The surface this binder covers is mostly β-strand, with a little loop and helix at its margins. It belongs to a UTRA domain-containing protein from Streptomyces, and it offers exposed backbone along with a mix of acidic and hydrophobic side chains. All structures and outcomes here are computed, and none has been measured in the lab.

The target sequence is: METAIRRDTAPSQVAELLGIASADQTVIRARHMYDGDRLVQLADSYVPVDVAEAASIESPDPGLGGIISRMRDAGFEQTEAIEEITLYAATSVEAEAFGVEVGSNLLQITHTGYTKTGRAVEVTVHRPSPGWVLRYSPPIS

The starting design, a 67-residue minibinder, is: MRVIIHYYYDENGRAMARVTIIDDDGNVIEDEEYPLIYEDGVYYIEITFYDADKGVEVTVVARWPPQ

Computed backbone of the complex, before any changes:
Amino acid sequence: METAIRRDTAPSQVAELLGIASADQTVIRARHMYDGDRLVQLADSYVPVDVAEAASIESPDPGLGGIISRMRDAGFEQTEAIEEITLYAATSVEAEAFGVEVGSNLLQITHTGYTKTGRAVEVTVHRPSPGWVLRYSPPIS
Amino acid sequence: MRVIIHYYYDENGRAMARVTIIDDDGNVIEDEEYPLIYEDGVYYIEITFYDADKGVEVTVVARWPPQ
Repeated sequence: METAIRRDTAPSQVAELLGIASADQTVIRARHMYDGDRLVQLADSYVPVDVAEAASIESPDPGLGGIISRMRDAGFEQTEAIEEITLYAATSVEAEAFGVEVGSNLLQITHTGYTKTGRAVEVTVHRPSPGWVLRYSPPIS
Repeated sequence: MRVIIHYYYDENGRAMARVTIIDDDGNVIEDEEYPLIYEDGVYYIEITFYDADKGVEVTVVARWPPQ
């Protein structure tokens, strides 16, 4: 796994999910996840600066349990989450990364985590490689 | 098509997921709550659906809490 960390503004949709102004800074953790040599996921995590500083998550090595555990230990435990799963058209970036044509339909999962007070403290945009299947198996009844 | 999963703990502390599926016209075609499956120290849900407009079948194994 490769991780790049920076401070920057978030895309407008992400800023809206976090409940911050579009000009506000976030700590961005951009991750490339591999199975052996094969890239299987891109993941970009966006955290408000105050939360990221309190949880000390600007380090490439988040320690055991990852950034969610660090955020919990710093007082930002998530008790609810919403995931939105949609399709998007691959840009040249995803096309090169995953070996697909530009414009190919790819899966996007946008995860927003909330504390018990209702504050959105983390958004992660997951872009898995082609061939992921979203399977919903309702109870037999 | 949009799939929305709301992960939460109910009043008894039980891990739950509410799954909502919305078609491209904005109609809710699925809206159900399920207890999460607990295996290997995590809760998870497995979701498979077919997006007929894009001609693809999608299955996801989502984990809660996230990594």

At the outset, the binder's first strand runs along the target from Thr79 to Thr86, while its fifth and sixth strands meet the stretch from Leu134 to Ser137. Each trial alters the current lead, the best design so far, and is compared with it.

What does Asp51→Thr do in the binder's fifth strand? The aspartate only grazes the target's Leu87. In silico, the variant performs about the same as the starting design, which remains the current lead. Threonine makes no steady target contact. Elsewhere, the binder's Pro66 gains a contact with the target's Ile68 and its Lys54 loses one with Leu87, to no apparent net effect.

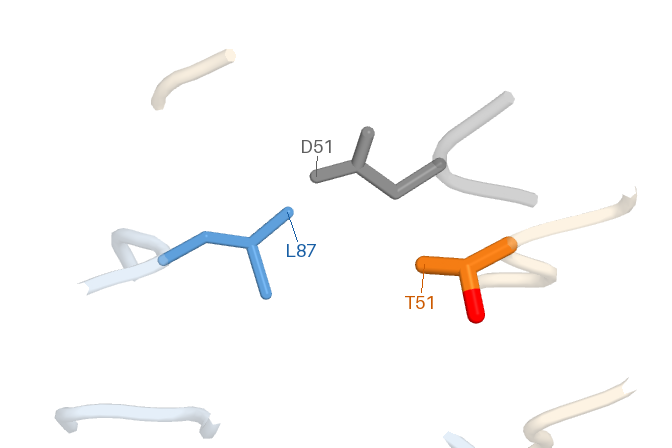
Asp51→Thr near the target's Leu87, with the old binder laid onto the new pose; in the close-ups, old side chains are gray, new ones orange and target residues blue. The close-ups each come from a single predicted structure, whose polar contacts are dashed; the text follows the consensus of the predictions, so the two can differ.

How does Ile5→His fare in the first strand? The isoleucine shares a backbone hydrogen bond with the target's Glu83. This variant underperforms in silico and is set aside. It cannot be placed on the target reliably, so its contacts are unknown. Histidine is more polar and less inclined to form strands than isoleucine, which may unsettle the pairing.

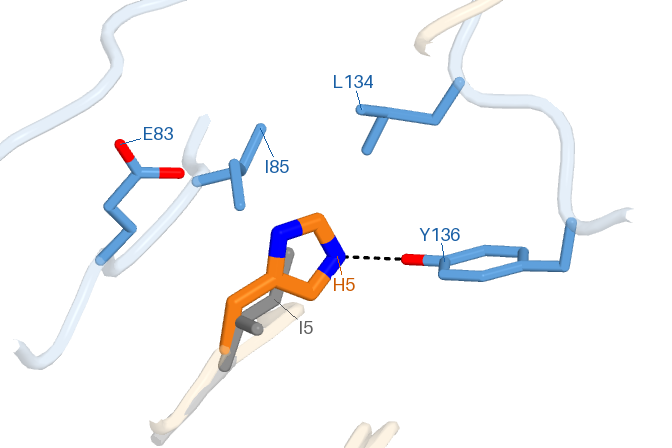
Ile5→His with the target's Glu83, Ile85, Leu134 and Tyr136.

What comes of Lys54→Arg/Val61→Ile? The loop lysine rests against the target's Leu87 and Asn105, while the valine, in the sixth strand, has no steady partner on the target. The pair outperforms the starting design in silico by a wide margin and becomes the current lead. Arg54 keeps both contacts and hydrogen-bonds to the backbone of Leu87, Ile61 brushes the target's Leu134, and the binder shifts position. Arginine's broad, donor-rich tip may help anchor the loop, but the credit cannot be divided between the substitutions.

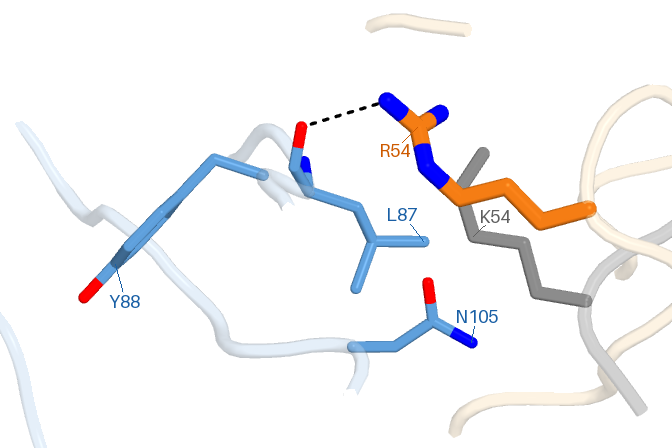
Lys54→Arg with the target's Leu87, Tyr88 and Asn105.

What about Tyr7→Phe, which removes a hydroxyl from the first strand? The tyrosine pairs with the backbone of the target's Ala81, lies against Ala81 and Glu83, and hydrogen-bonds to Glu83. In silico the variant far outperforms the current lead and takes its place. Phenylalanine retains the backbone pairing and the packing, giving up only the hydrogen bond to Glu83. The contacts alone do not explain the gain, though the hydroxyl may have cost more to strip of water than its bond repaid.

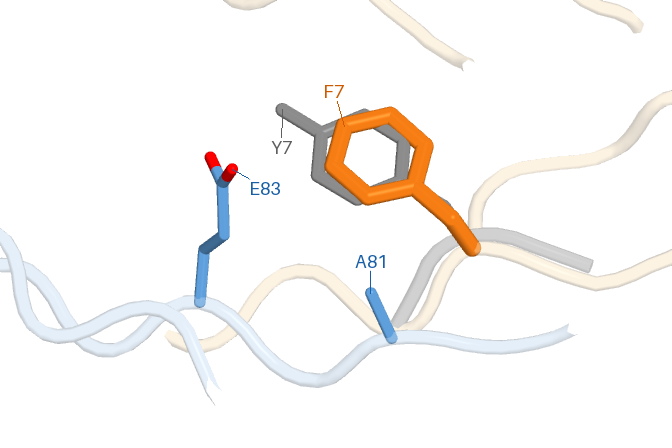
Tyr7→Phe beside the target's Ala81 and Glu83.

How does the sixth strand respond to Ala62→Arg? The small alanine is only just in touch with the target's Glu83 and Tyr136. The substitution outperforms the current lead in silico and is carried forward. Arginine forms a salt bridge with Glu83 and lies against the target's Ile109. It probably suits this spot because it supplies both a positive tip for the acid and a long hydrocarbon stem for packing.

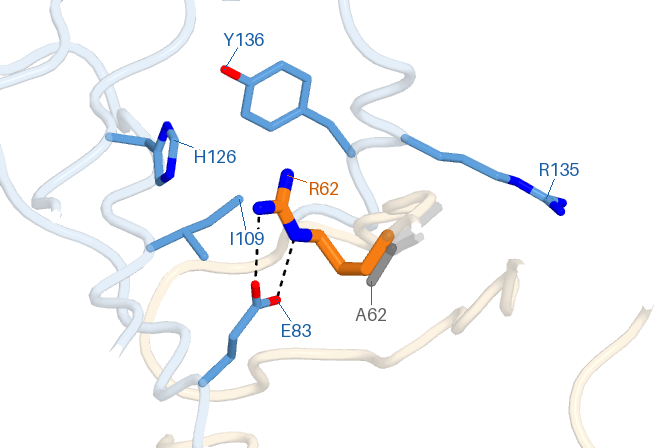
Ala62→Arg with the target's Glu83, Ile109, His126, Arg135 and Tyr136.

What happens with Phe7→Leu/Arg62→Gln? Both original residues meet the target's Glu83: Phe7 packs there and on Ala81, while Arg62 makes the salt bridge and touches Ile109. The variant underperforms heavily in silico and is dropped. Leu7 preserves the backbone bond and both packing partners, but Gln62 hardly reaches Glu83 or Ile109. The missing salt bridge is a likely cause, although losing the aromatic ring may contribute.

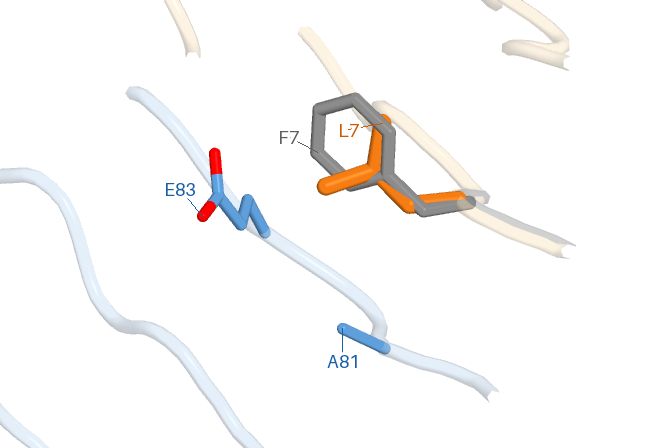
Phe7→Leu beside the target's Ala81 and Glu83.

Where does Glu57→Tyr/Pro66→Met take the design? The glutamate, in the sixth strand, skims the target's Tyr136, and the proline, near the binder's C-terminus, sits against the target's Ile68 and His111. In silico the pair underperforms, so the current lead stands. Tyr57 finds the target's Pro138 and Pro139, but Met66 keeps only His111, and the binder's Trp64 loses touch with the target's Gln78. A more flexible tail may cost more than the new packing adds, though neither substitution is tested alone.

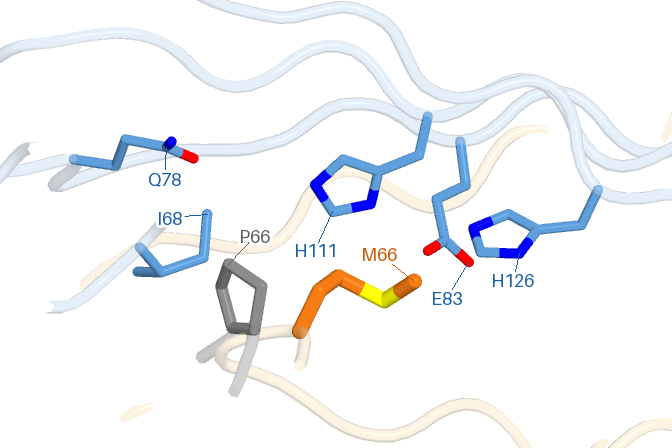
Pro66→Met with target residues including Ile68, Gln78 and His111.

What is the effect of Tyr50→Phe? This fifth-strand tyrosine has no lasting contact with the target. The variant comes out level with the current lead in silico and is not adopted. Phenylalanine makes no steady contact either, so the hydroxyl seems to matter little here.

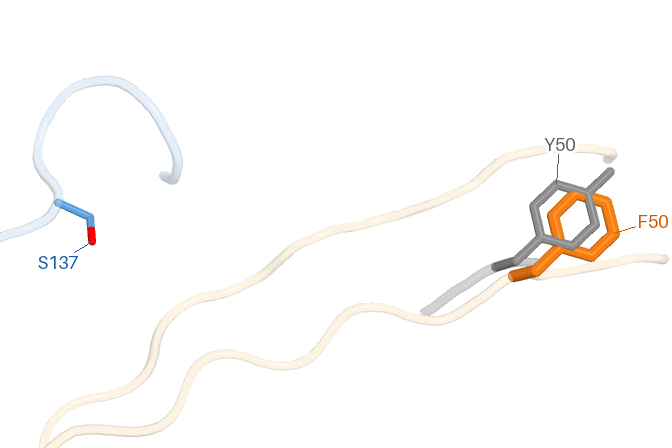
Tyr50→Phe near the target's Ser137.

How does Phe7→Gly/Arg62→Gln compare? It replaces the ring lying on the target's Ala81 and Glu83, along with the arginine that engages Glu83 and Ile109. The combination falls far behind in silico and is discarded. No dependable binding pose emerges. Glycine has no side chain to pack and tends to loosen strands, while glutamine lacks a charge, so both changes could plausibly hurt.

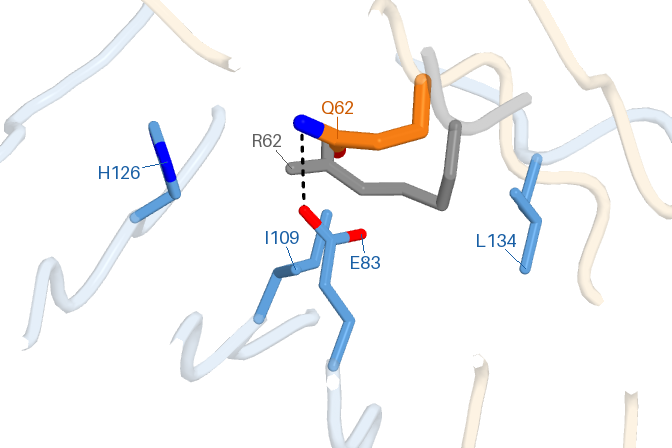
Arg62→Gln with the target's Glu83, Ile109, His126 and Leu134.

What does Ile47→Val change? This fifth-strand isoleucine met the target's Tyr136 in the starting design, but has no steady target contact in the current lead. Performance in silico is essentially unchanged, and isoleucine stays. Valine also sits clear of the target, and as another branched hydrophobic residue it probably supports the strand equally well.

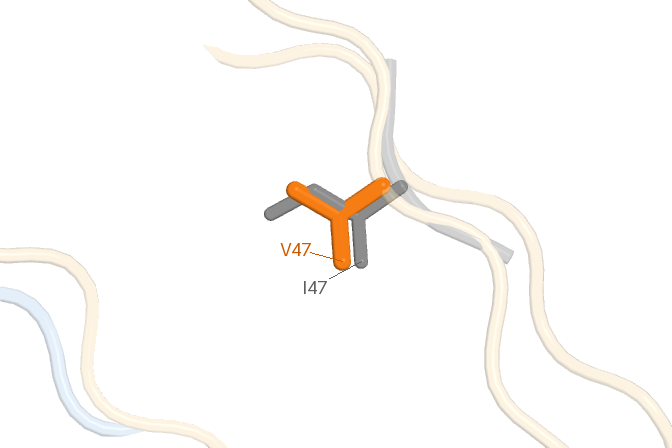
Ile47→Val, with no target residue close enough to be drawn.

How does the sixth strand take Val60→Ala/Arg62→Leu? Val60 leans on the target's Ile85, and Arg62 reaches Glu83 and Ile109. In silico, this variant underperforms by a large margin and is not kept. Its position on the target is uncertain. Alanine may be too short to cover Ile85 and leucine cannot form a salt bridge, but their separate costs are unknown.

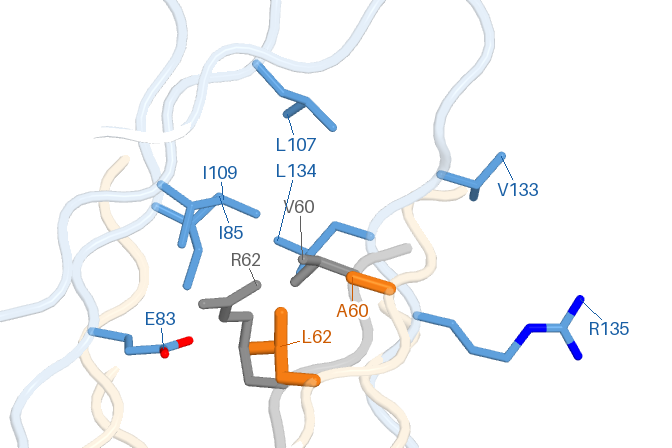
Val60→Ala/Arg62→Leu with target residues including Glu83, Ile85, Leu107 and Ile109.

What follows from Arg2→Tyr/Arg54→Glu? Arg2, in the first strand, forms a salt bridge with the target's Glu84 and packs against Thr86, while Arg54 lies on Leu87 and Asn105. The variant strongly underperforms in silico, leaving the current lead in place. Tyr2 keeps only Thr86, and Glu54 has no steady hold on the target. The binder shifts, bringing its Tyr34, Phe49 and Val58 against the target's Pro139, Leu134 and Val133, respectively. These contacts apparently cannot make up for trading away two positive charges along an acid-rich strand.

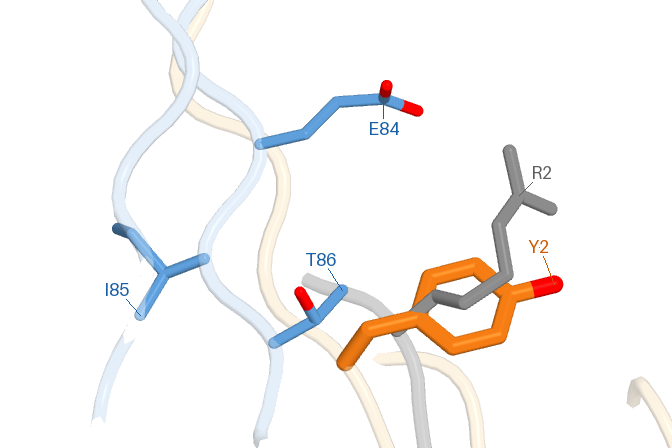
Arg2→Tyr with the target's Glu84, Ile85 and Thr86.

What about Ile5→Leu? The isoleucine's contact is still its backbone hydrogen bond with the target's Glu83. In silico the two designs are about even, and the current lead is retained. Leucine keeps that bond and adds packing against the target's Glu83 and Ile85, without a clear benefit. Taken with the histidine result, this suggests that staying aliphatic matters more here than exact shape.

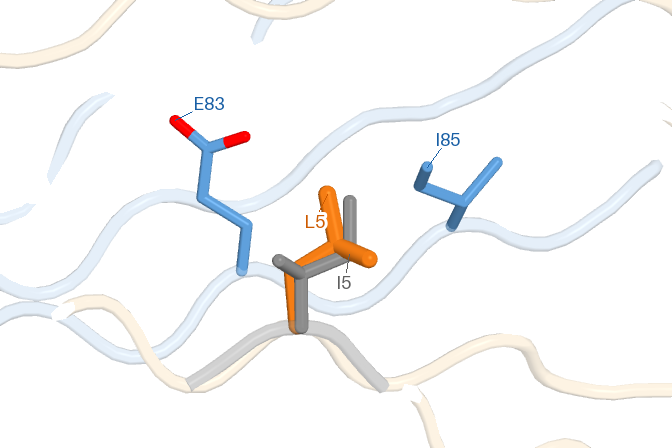
Ile5→Leu beside the target's Glu83 and Ile85.

How does Tyr8→Ile/Pro66→Val turn out? The first-strand tyrosine rests on the target's Glu80, and the proline on Ile68 and His111. The pair underperforms markedly in silico and goes no further. Ile8 still touches Glu80, but Val66 makes no steady contact. The binder's Tyr9 also loses the target's Thr79, and its Trp64 loses Gln78 and Ala81. This whole end of the interface seems to loosen, and either substitution could be responsible.

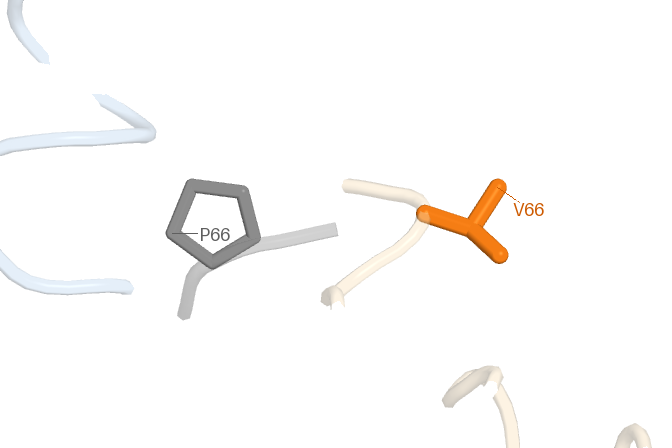
Pro66→Val, with the old binder laid onto the new pose and no target residue close enough to be drawn.

What does Glu57→His/Thr59→Leu do to the sixth strand? Glu57 lightly touches the target's Tyr136, and Thr59 shares a backbone hydrogen bond with Val133. In silico the variant ranks far below the current lead and is passed over. It has no convincing pose, so contacts cannot explain the drop. One possibility is that losing threonine's strand-favoring branched shape disturbs the pairing, though histidine may play a part.

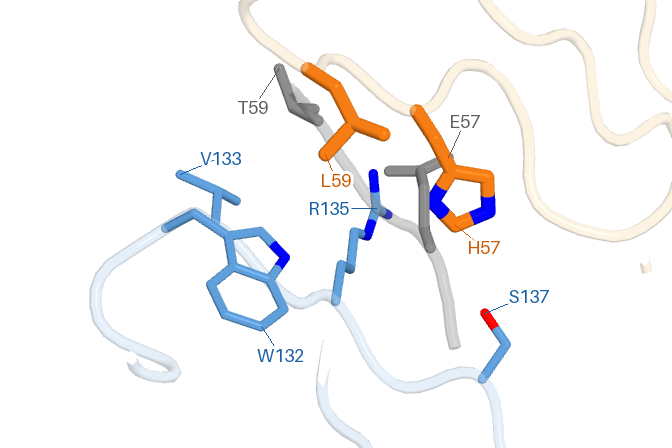
Glu57→His/Thr59→Leu, laid onto the current lead's pose, with the target's Trp132, Val133, Arg135 and Ser137.

What is the result of Ile5→Asn/Arg54→Phe? Ile5 pairs with the backbone of the target's Glu83, and Arg54 packs against Leu87 and Asn105. This combination substantially underperforms in silico and is left behind. The binder cannot be positioned with confidence. Asparagine is polar and a poor strand former, echoing the histidine trial, but the loss of arginine's charge and reach could matter as much.

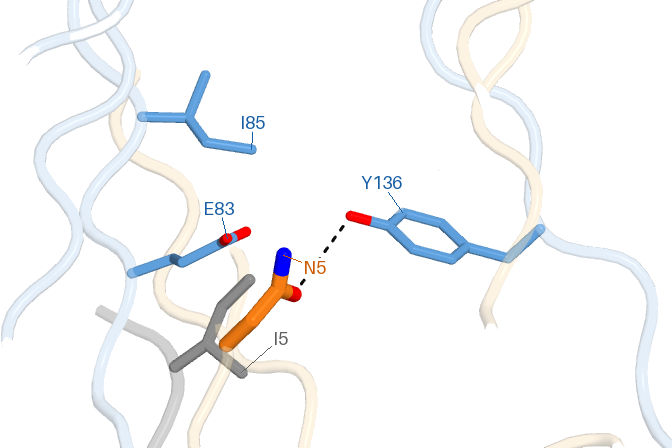
Ile5→Asn with the target's Glu83, Ile85 and Tyr136.

How does Trp64→Lys play out? The tryptophan, in the sixth strand, spreads across the target's Gln78, Thr79, Glu80 and Ala81. The variant underperforms sharply in silico, so tryptophan stays. No trustworthy pose is found. A slender, flexible lysine probably cannot replace the broad ring, even with an acidic residue nearby to attract it.

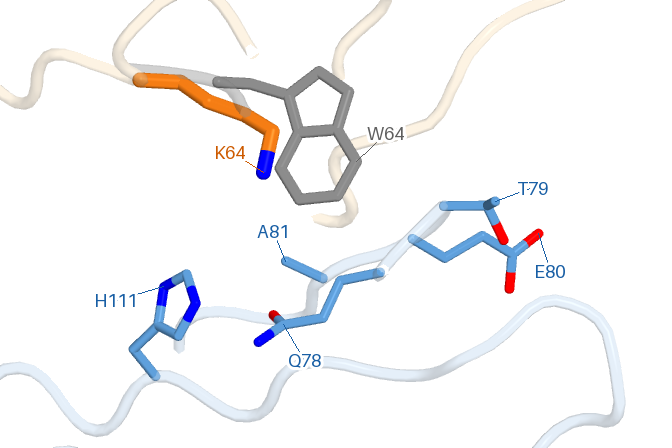
Trp64→Lys with the target's Gln78, Thr79, Glu80, Ala81 and His111.

What happens with His6→Asp in the first strand? The histidine hydrogen-bonds to the target's Glu80 and lies against Ile82. In silico the variant underperforms the current lead and is not taken up. Aspartate still touches Ile82, but it places a negative charge close to Glu80. Exchanging a hydrogen bond for repulsion is the likely reason for the decline.

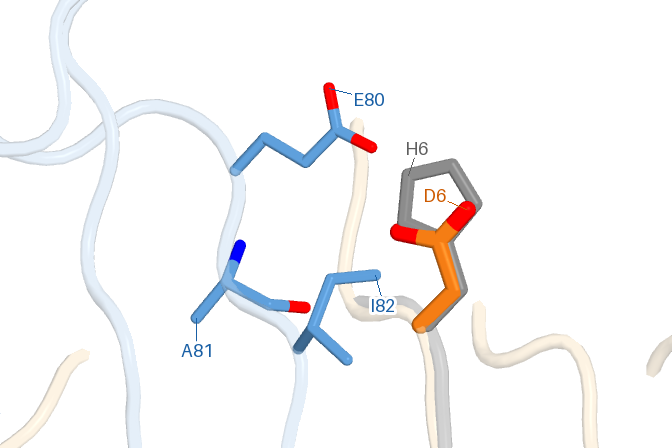
His6→Asp with the target's Glu80, Ala81 and Ile82.

The best design overall carries Tyr7→Phe/Lys54→Arg/Val61→Ile/Ala62→Arg. It far outperforms the starting design in silico, and its interface is predicted with confidence.

Its sequence is: MRVIIHFYYDENGRAMARVTIIDDDGNVIEDEEYPLIYEDGVYYIEITFYDADRGVEVTVIRRWPPQ

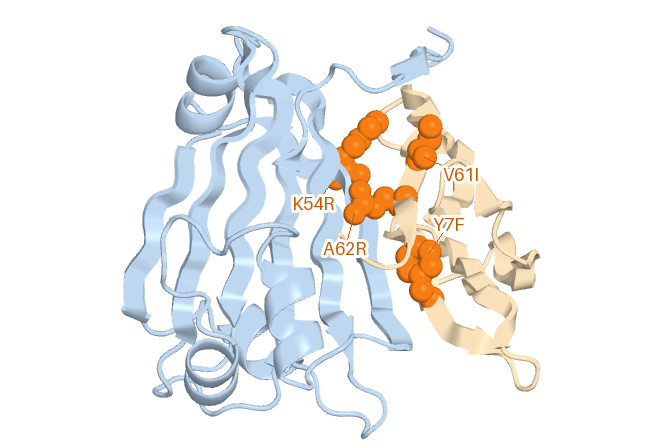
The final complex, with the target in pale blue, the binder in pale orange and the side chains that differ from the start as orange spheres.

For this target, the predictions favor a binder that pairs strand to strand: binder positions 3, 5 and 7 bond to the backbone of the target's Ile85, Glu83 and Ala81, and position 59 to that of Val133. Position 5 does best with isoleucine or leucine, and position 7 with phenylalanine in place of tyrosine. The target's acids call for complementary partners, namely Arg62 for Glu83, a hydrogen-bonding His6 for Glu80 and, on less direct evidence, Arg2 for Glu84.

The predictions also favor broad packing around that core. The binder's Trp64 covers the target from Gln78 to Ala81, its Val58 lies among Leu87, Leu107, Trp132 and Leu134, and its Val60 meets Ile85. Arg54 against the target's Leu87 and Asn105, Ile61 near Leu134, and Pro66 against Ile68 and His111 look worth keeping, although each is tested only alongside another substitution. Binder positions 47, 50 and 51 tolerate the modest changes tried. The things to avoid are an acid facing the target's Glu80, a polar residue at binder position 5, an uncharged one at 62 and a thin side chain in place of the ring at 64.